Interviewer: The target is histidine kinase CKI1 from Arabidopsis thaliana: RVLVVDDNFISRKVATGKLKKMGVSEVEQCDSGKEALRLVTEGLTQREEQGSVDKLPFDYIFMDCQMPEMDGYEATREIRKVEKSYGVRTPIIAVSGHDPGSEEARETIQAGMDAFLDKSLNQLANVIREIESK

The starting antibody Fv is: VH: QVQLVQSGAEVKKPGASVKVSCKASGYTFTSYYMHWVRQAPGQGLEWMGYINPSGGSTKYHQNFKDRVTMTRDTSISTAYMELSRLRSDDTAVYYCARELYSGEYYDAFDIWGQGTTVTVSS VL: DIVMSQSPSSLSASVGDRVTITCKSSQSVLYSSENKNYLAWYQQKPGKSPKLLIYWASTRESGVPDRFSGSGSGTDFTLTISSLQPEDFATYYCQQYYDYPTFGQGTKLEIK

Backbone model:
């Protein structure tokens, strides 16, 4: 189960289509960092109530870096705070329209993101494989 | 084989609420977003919003945001649209429509329910 | 919202005629990363739900006859019916799905 976070409607839909082609049956979409935080928080609360505290609401989060109000870096920091209380860590993949410069790479790491993927999504399968190899 | 079957026609008074159902069959209900579109008599099509049946998340058009609630029951593969504080200009046919992803790409609405006529009159 | 404008609002034609219906969007519906126009055409007969004819501006849905074709890019789109059949008299809608969906106001195609 995957969460796609992007304020751009068509970008979310294209990403969903690529994930479904790879065999992901359940793709959740949302259009803001605040909504992403809410979905993760609610999912962790529900799992705790069901006695599944070590299970994640999402197997991966694809987080657009640039969004209005709460950007992807902020959203990731807030998600990490919530996850700490539950002792879990969801793989969060940064999605950006440009190659990571040194400053963007630093902010990705400091926010707690696990990988980087450009918006073309051409490396989607490779990034997932690298995360799963760990 | 893939079909969406909607609940029957409704007659309501202004100020009431209506809840329309849309039962899916022939496909995996939770794998596809469900949209709601309405059509007033003699008028065009107006998008109201969608629901992801998997998690129940929704997005509503601003014209309906304060009055519409979209829900689902995955155990019976059924989506619901509830419109409250009905007005006479809410008289319309209400459709559910399935969003389909074909391969890597988003498709349009490939399957529509038969429509549910809601008449709001004093 | 992306506004979709259809022309004409109604049209009279005879069986065998060639007709064209145009649709203009207030913003481009071309997603340049994929080179795809997120534009669909629907047919609706009285008392029936809409039926998908064309998606991605020019791709026919399965089971749609070859006489229906779509063309255009960006903001300007055309549905063409090359030789009208009795079953083609209906109302036609364009729809963008580049952003949250919006529809044209419709074009009613009537028998002359």

Where do they meet?

Designer: Along a target helix, F9 to K21, and a neighbouring strand, E26 to Q29. Antibody residues carry H: or L: for heavy or light chain, target residues have no prefix, and numbering is sequential along each chain. All structures and outcomes here are computed, so experiments might disagree.

Interviewer: What does H:Y105W+L:E34D do?

Designer: It is predicted to bind far worse than the start. H:Y105 in CDR-H3 only grazes G17, while L:E34 in CDR-L1 rests against V14. The mutant cannot be placed reliably, so the cause is unclear.

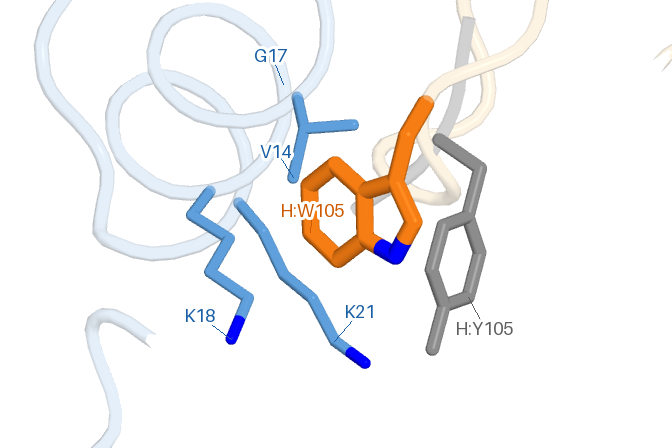
H:Y105W near V14, G17, K18 and K21, with the old side chain gray, the new one orange and target residues blue. Throughout, dashed lines are the polar contacts of just the one model drawn; the text counts only contacts that most of the models share.

Interviewer: And H:S31D?

Designer: Binding is less likely, by the model. H:S31 in CDR-H1 hydrogen-bonds to K20 through its backbone. An acid near a lysine sounds attractive, but no trustworthy pose shows what the aspartate does.

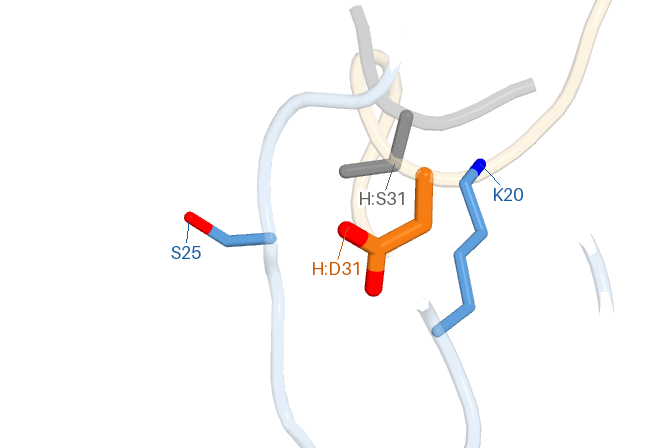
H:S31D beside target K20 and S25.

Interviewer: What about H:L100G+L:P101Y?

Designer: It is predicted to bind better and becomes the incumbent, the design to build on. In CDR-L3, tyrosine reaches F9, where proline has no stable contact. Neither residue at H:100 in CDR-H3 holds the target, yet H:T30 gains a hydrogen bond to E26, and H:Y33 to the V27 backbone. Glycine's flexibility may let the heavy chain settle differently, though the changes aren't separated.

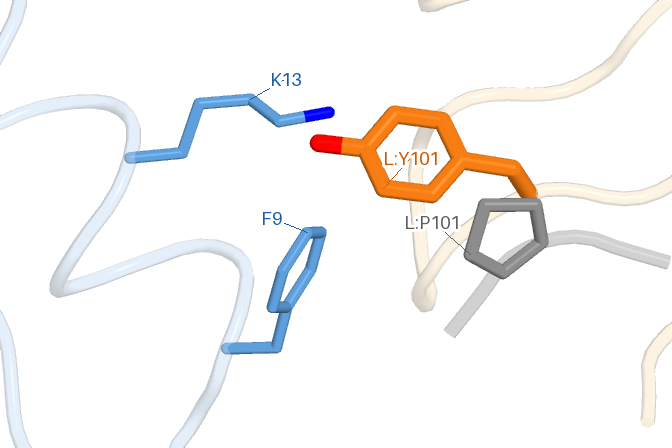
L:P101Y with target F9 and K13.

Interviewer: How does H:G55Y+L:Y101Q compare?

Designer: The model makes it much less likely to bind. H:G55 in CDR-H2 skims E28, and L:Y101 leans on F9. Crowding the former spot or removing the latter ring could hurt, but there is no dependable structure to check.

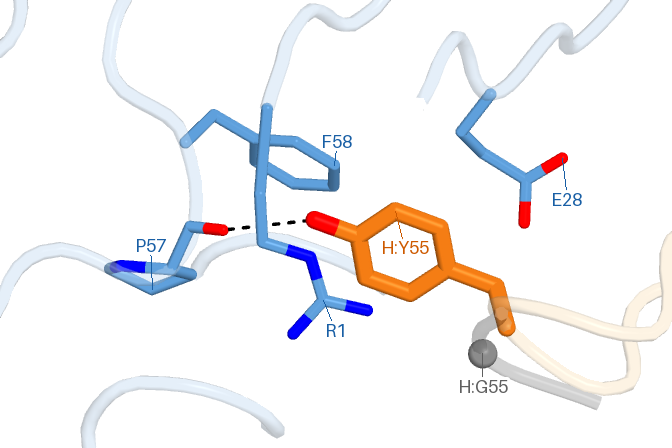
H:G55Y among target R1, E28, P57 and F58.

Interviewer: And L:E34D+L:Y101P?

Designer: This pair is predicted to boost binding, and both changes carry forward. The shorter acid nearly leaves V14, and the restored proline gives up F9. Elsewhere, H:E99 gains packing against K13, and H:Y101 against T16 and G17, while H:N52 loses packing against E28. A closer CDR-H3 fit may outweigh the losses.

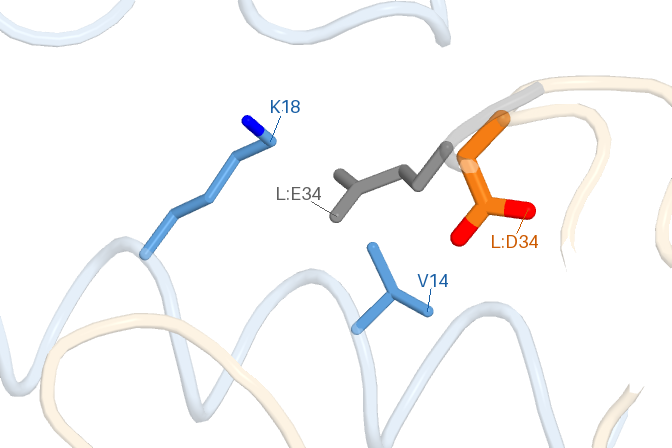
L:E34D near target V14 and K18.

Interviewer: What happens with H:K59R+H:G100L?

Designer: Predicted binding diminishes sharply. H:K59 in CDR-H2 forms a salt bridge with D31, while H:G100 has no lasting contact. Arginine keeps the charge but alters its geometry, and leucine restricts the backbone. Without a credible pose, either could be responsible.

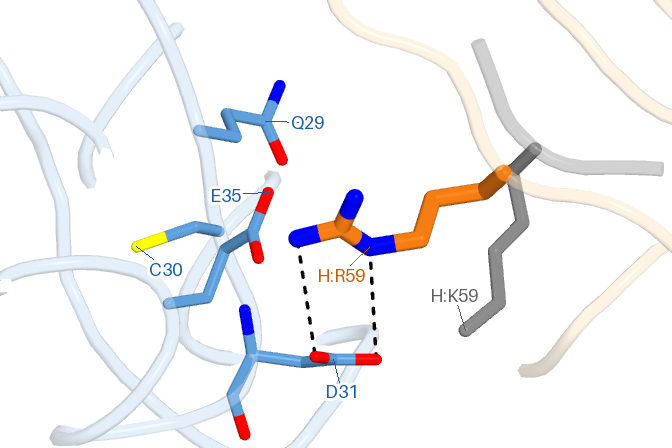
H:K59R with target Q29, C30, D31 and E35.

Interviewer: And H:T30K+H:Y101W+H:D107S?

Designer: It is predicted to bind worse. Lysine turns a glancing contact with E26 into a salt bridge. Tryptophan keeps T16 and G17 but trades K20 for K13, while H:E99 loses its K13 packing. H:107 has no steady contact either way. The larger ring may disturb the fit, but isn't tested alone.

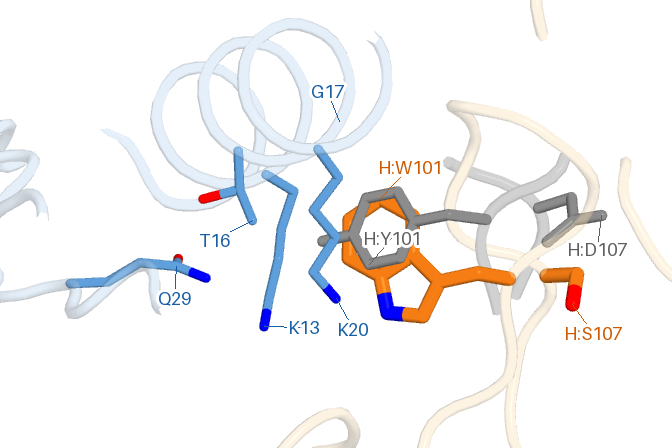
H:Y101W+H:D107S with target K13, T16, G17, K20 and Q29.

Interviewer: What of H:G100L+H:D107S?

Designer: By the model, this mutant is less likely to bind. Neither CDR-H3 position engages the target steadily, before or after, so contacts don't explain it. Loop shape might.

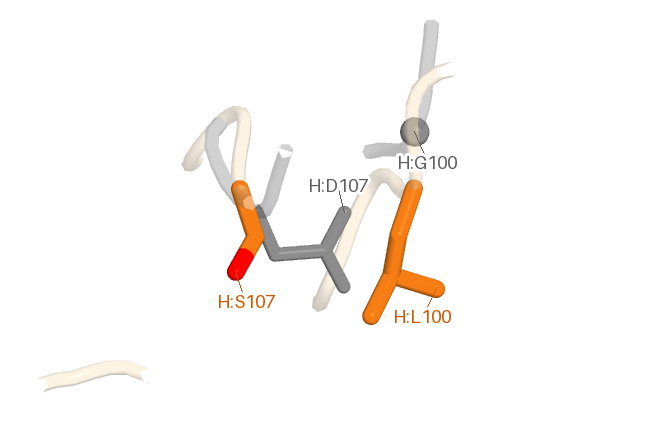
H:G100L+H:D107S, with no target residue near enough to draw.

Interviewer: How about H:T30K+H:S102T+H:E104D+H:Y105T+H:D107S?

Designer: It is predicted to bind slightly better and takes over as incumbent. H:K30 pairs with E26, and H:104 exchanges packing on K21 for a salt bridge with K18. Unlike the tyrosine, H:T105 nestles against V14 and G17 and hydrogen-bonds to the backbone of V14 and K18. G17 has no side chain, which plausibly lets a small polar residue approach the helix backbone. H:102 and H:107 remain without stable contacts. No single change can claim the gain.

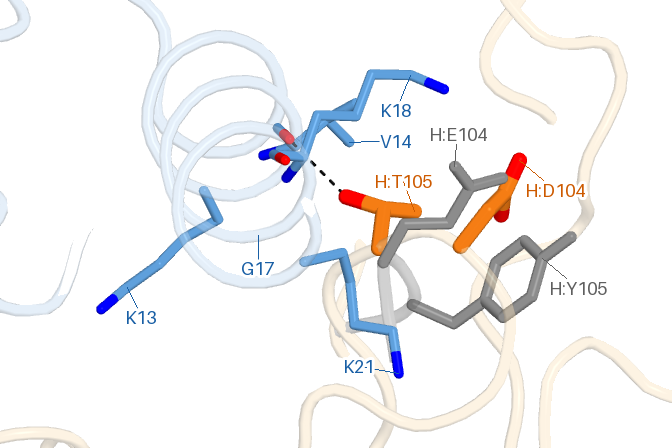
H:Y105T+H:E104D against target K13, V14, G17, K18 and K21.

Interviewer: And H:G100L+H:T105Y?

Designer: Predicted binding is far worse. Tyrosine loses the threonine's hold on the helix, and leucine adds no contact. H:Y33 and H:N52 also lose their hydrogen bonds to the V27 backbone, suggesting that the disturbance spreads to the strand.

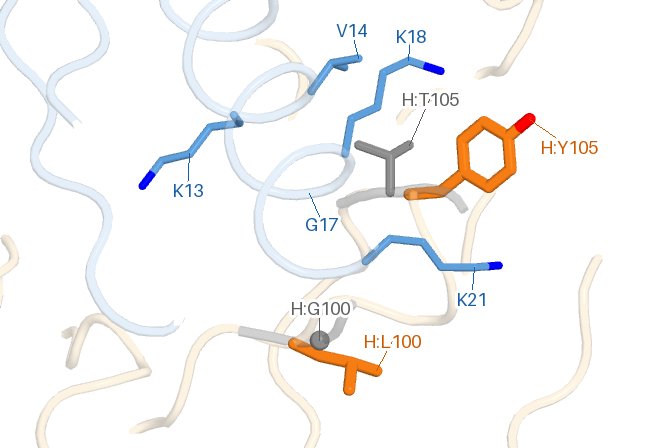
H:T105Y+H:G100L with target K13, V14, G17, K18 and K21.

Interviewer: What does H:D104E+L:P101Y give?

Designer: A mutant far less likely to bind, by the model. The longer acid loses the K18 salt bridge, merely brushing G17 and K18. Tyrosine meets F9 more fully than proline does. Along the strand, H:Y33 loses its V27 bond and Q29 packing, although new hydrogen bonds appear. Which shift matters is unresolved.

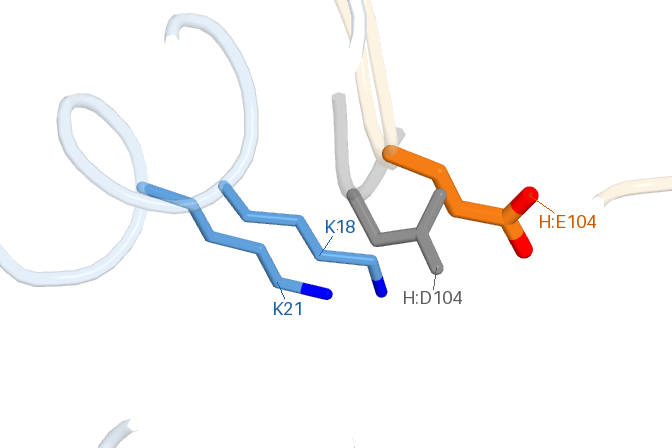
H:D104E near target K18 and K21.

Interviewer: And L:Y100W?

Designer: Predicted binding is essentially unchanged, so the incumbent stays. Either ring in CDR-L3 lies against F9, suggesting that extra aromatic surface adds little. Meanwhile, H:D104 swaps its K18 salt bridge for packing against K21.

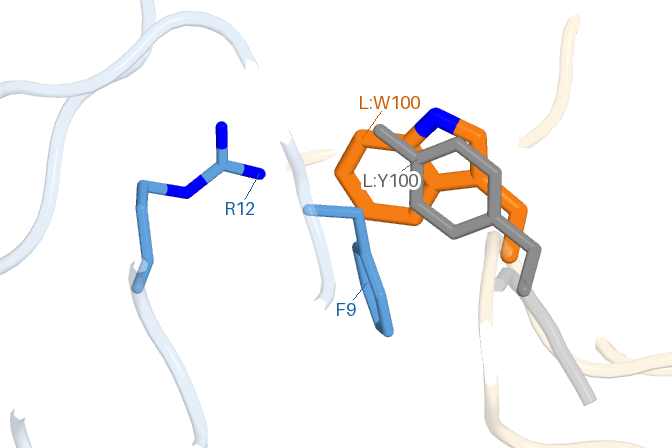
L:Y100W beside target F9 and R12.

Interviewer: What about H:S57R?

Designer: It is about as likely to bind, by the model, and isn't kept. Serine in CDR-H2 hydrogen-bonds to E28. Arginine forms salt bridges with E28 and E35, touches L39 and bonds to the Q29 backbone. However, it approaches the positive R38, and H:Y33 loses its V27 bond. These costs may cancel the gains.

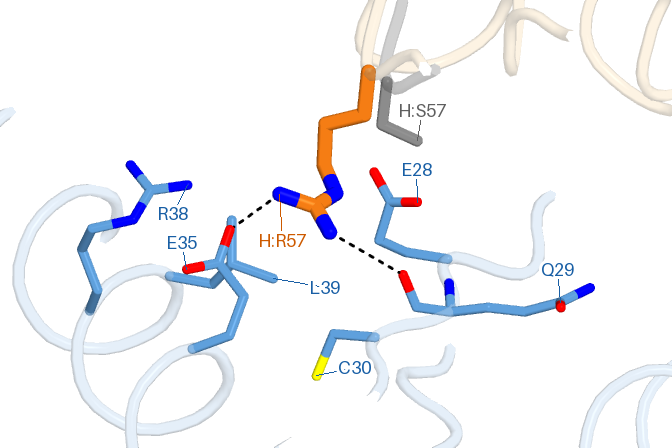
H:S57R among target E28, Q29, E35, R38 and L39.

Interviewer: And H:D104W?

Designer: The model predicts much the same binding, so aspartate remains. Tryptophan replaces the K18 salt bridge with packing against K20 and K21, and H:Y33 loses its V27 bond. Lysine's long hydrocarbon stem can support a ring, which may compensate.

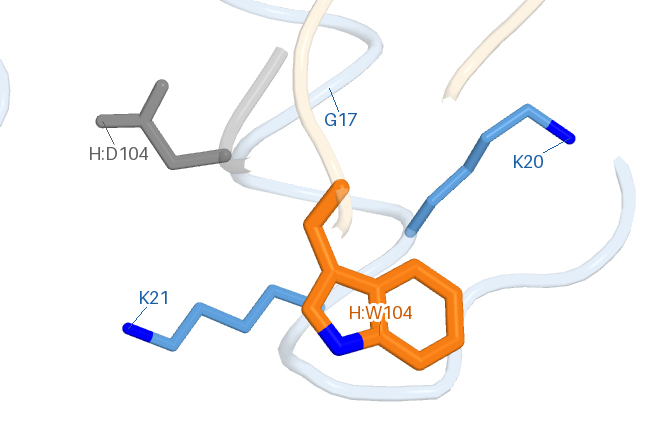
H:D104W near target G17, K20 and K21, with the old binder laid onto the new pose.

Interviewer: Which design is best overall?

Designer: The one carrying H:T30K+H:L100G+H:S102T+H:E104D+H:Y105T+H:D107S+L:E34D. It is predicted to bind far better than the start, with moderate confidence in its interface: VH: QVQLVQSGAEVKKPGASVKVSCKASGYTFKSYYMHWVRQAPGQGLEWMGYINPSGGSTKYHQNFKDRVTMTRDTSISTAYMELSRLRSDDTAVYYCAREGYTGDTYSAFDIWGQGTTVTVSS VL: DIVMSQSPSSLSASVGDRVTITCKSSQSVLYSSDNKNYLAWYQQKPGKSPKLLIYWASTRESGVPDRFSGSGSGTDFTLTISSLQPEDFATYYCQQYYDYPTFGQGTKLEIK

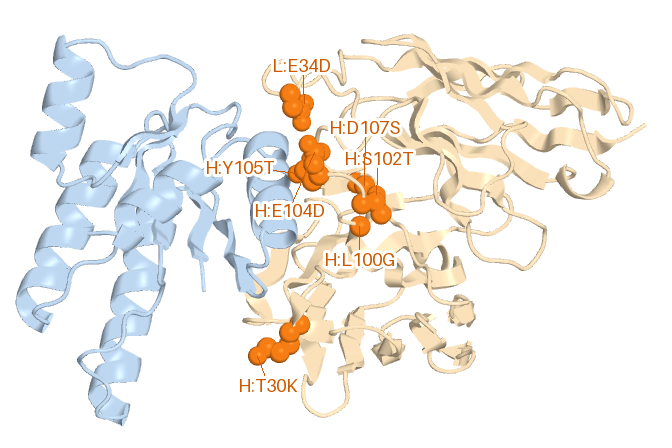
The final complex, target pale blue and binder pale orange, with side chains that differ from the start as orange spheres.

Interviewer: So what does this target want from a binder?

Designer: The predictions favor aromatic side chains over the hydrophobic F9, I10 and V14, supplied by H:Y106, L:Y31, L:Y38, L:Y98 and L:Y100. Along the helix, the favored design pairs acidic H:E99 with K13, lays H:Y101 across G17 and K20, and fits small, polar H:T105 against the backbone. On the strand, H:Y33, H:N52, H:S54 and H:S57 supply hydrogen bonds, flanked by positive H:K30 and H:K59 facing E26 and D31.

Glycine appears preferable at H:100, since every mutant restoring leucine is predicted to bind worse, though always alongside another change. H:104 accepts aspartate or tryptophan, and larger residues at H:57 or L:100 bring no clear benefit. The predictions argue against aspartate at H:31 and, less certainly because the changes come in combinations, against bulky rings at H:55 or H:105, tryptophan at H:101, arginine at H:59 and glutamate at H:104.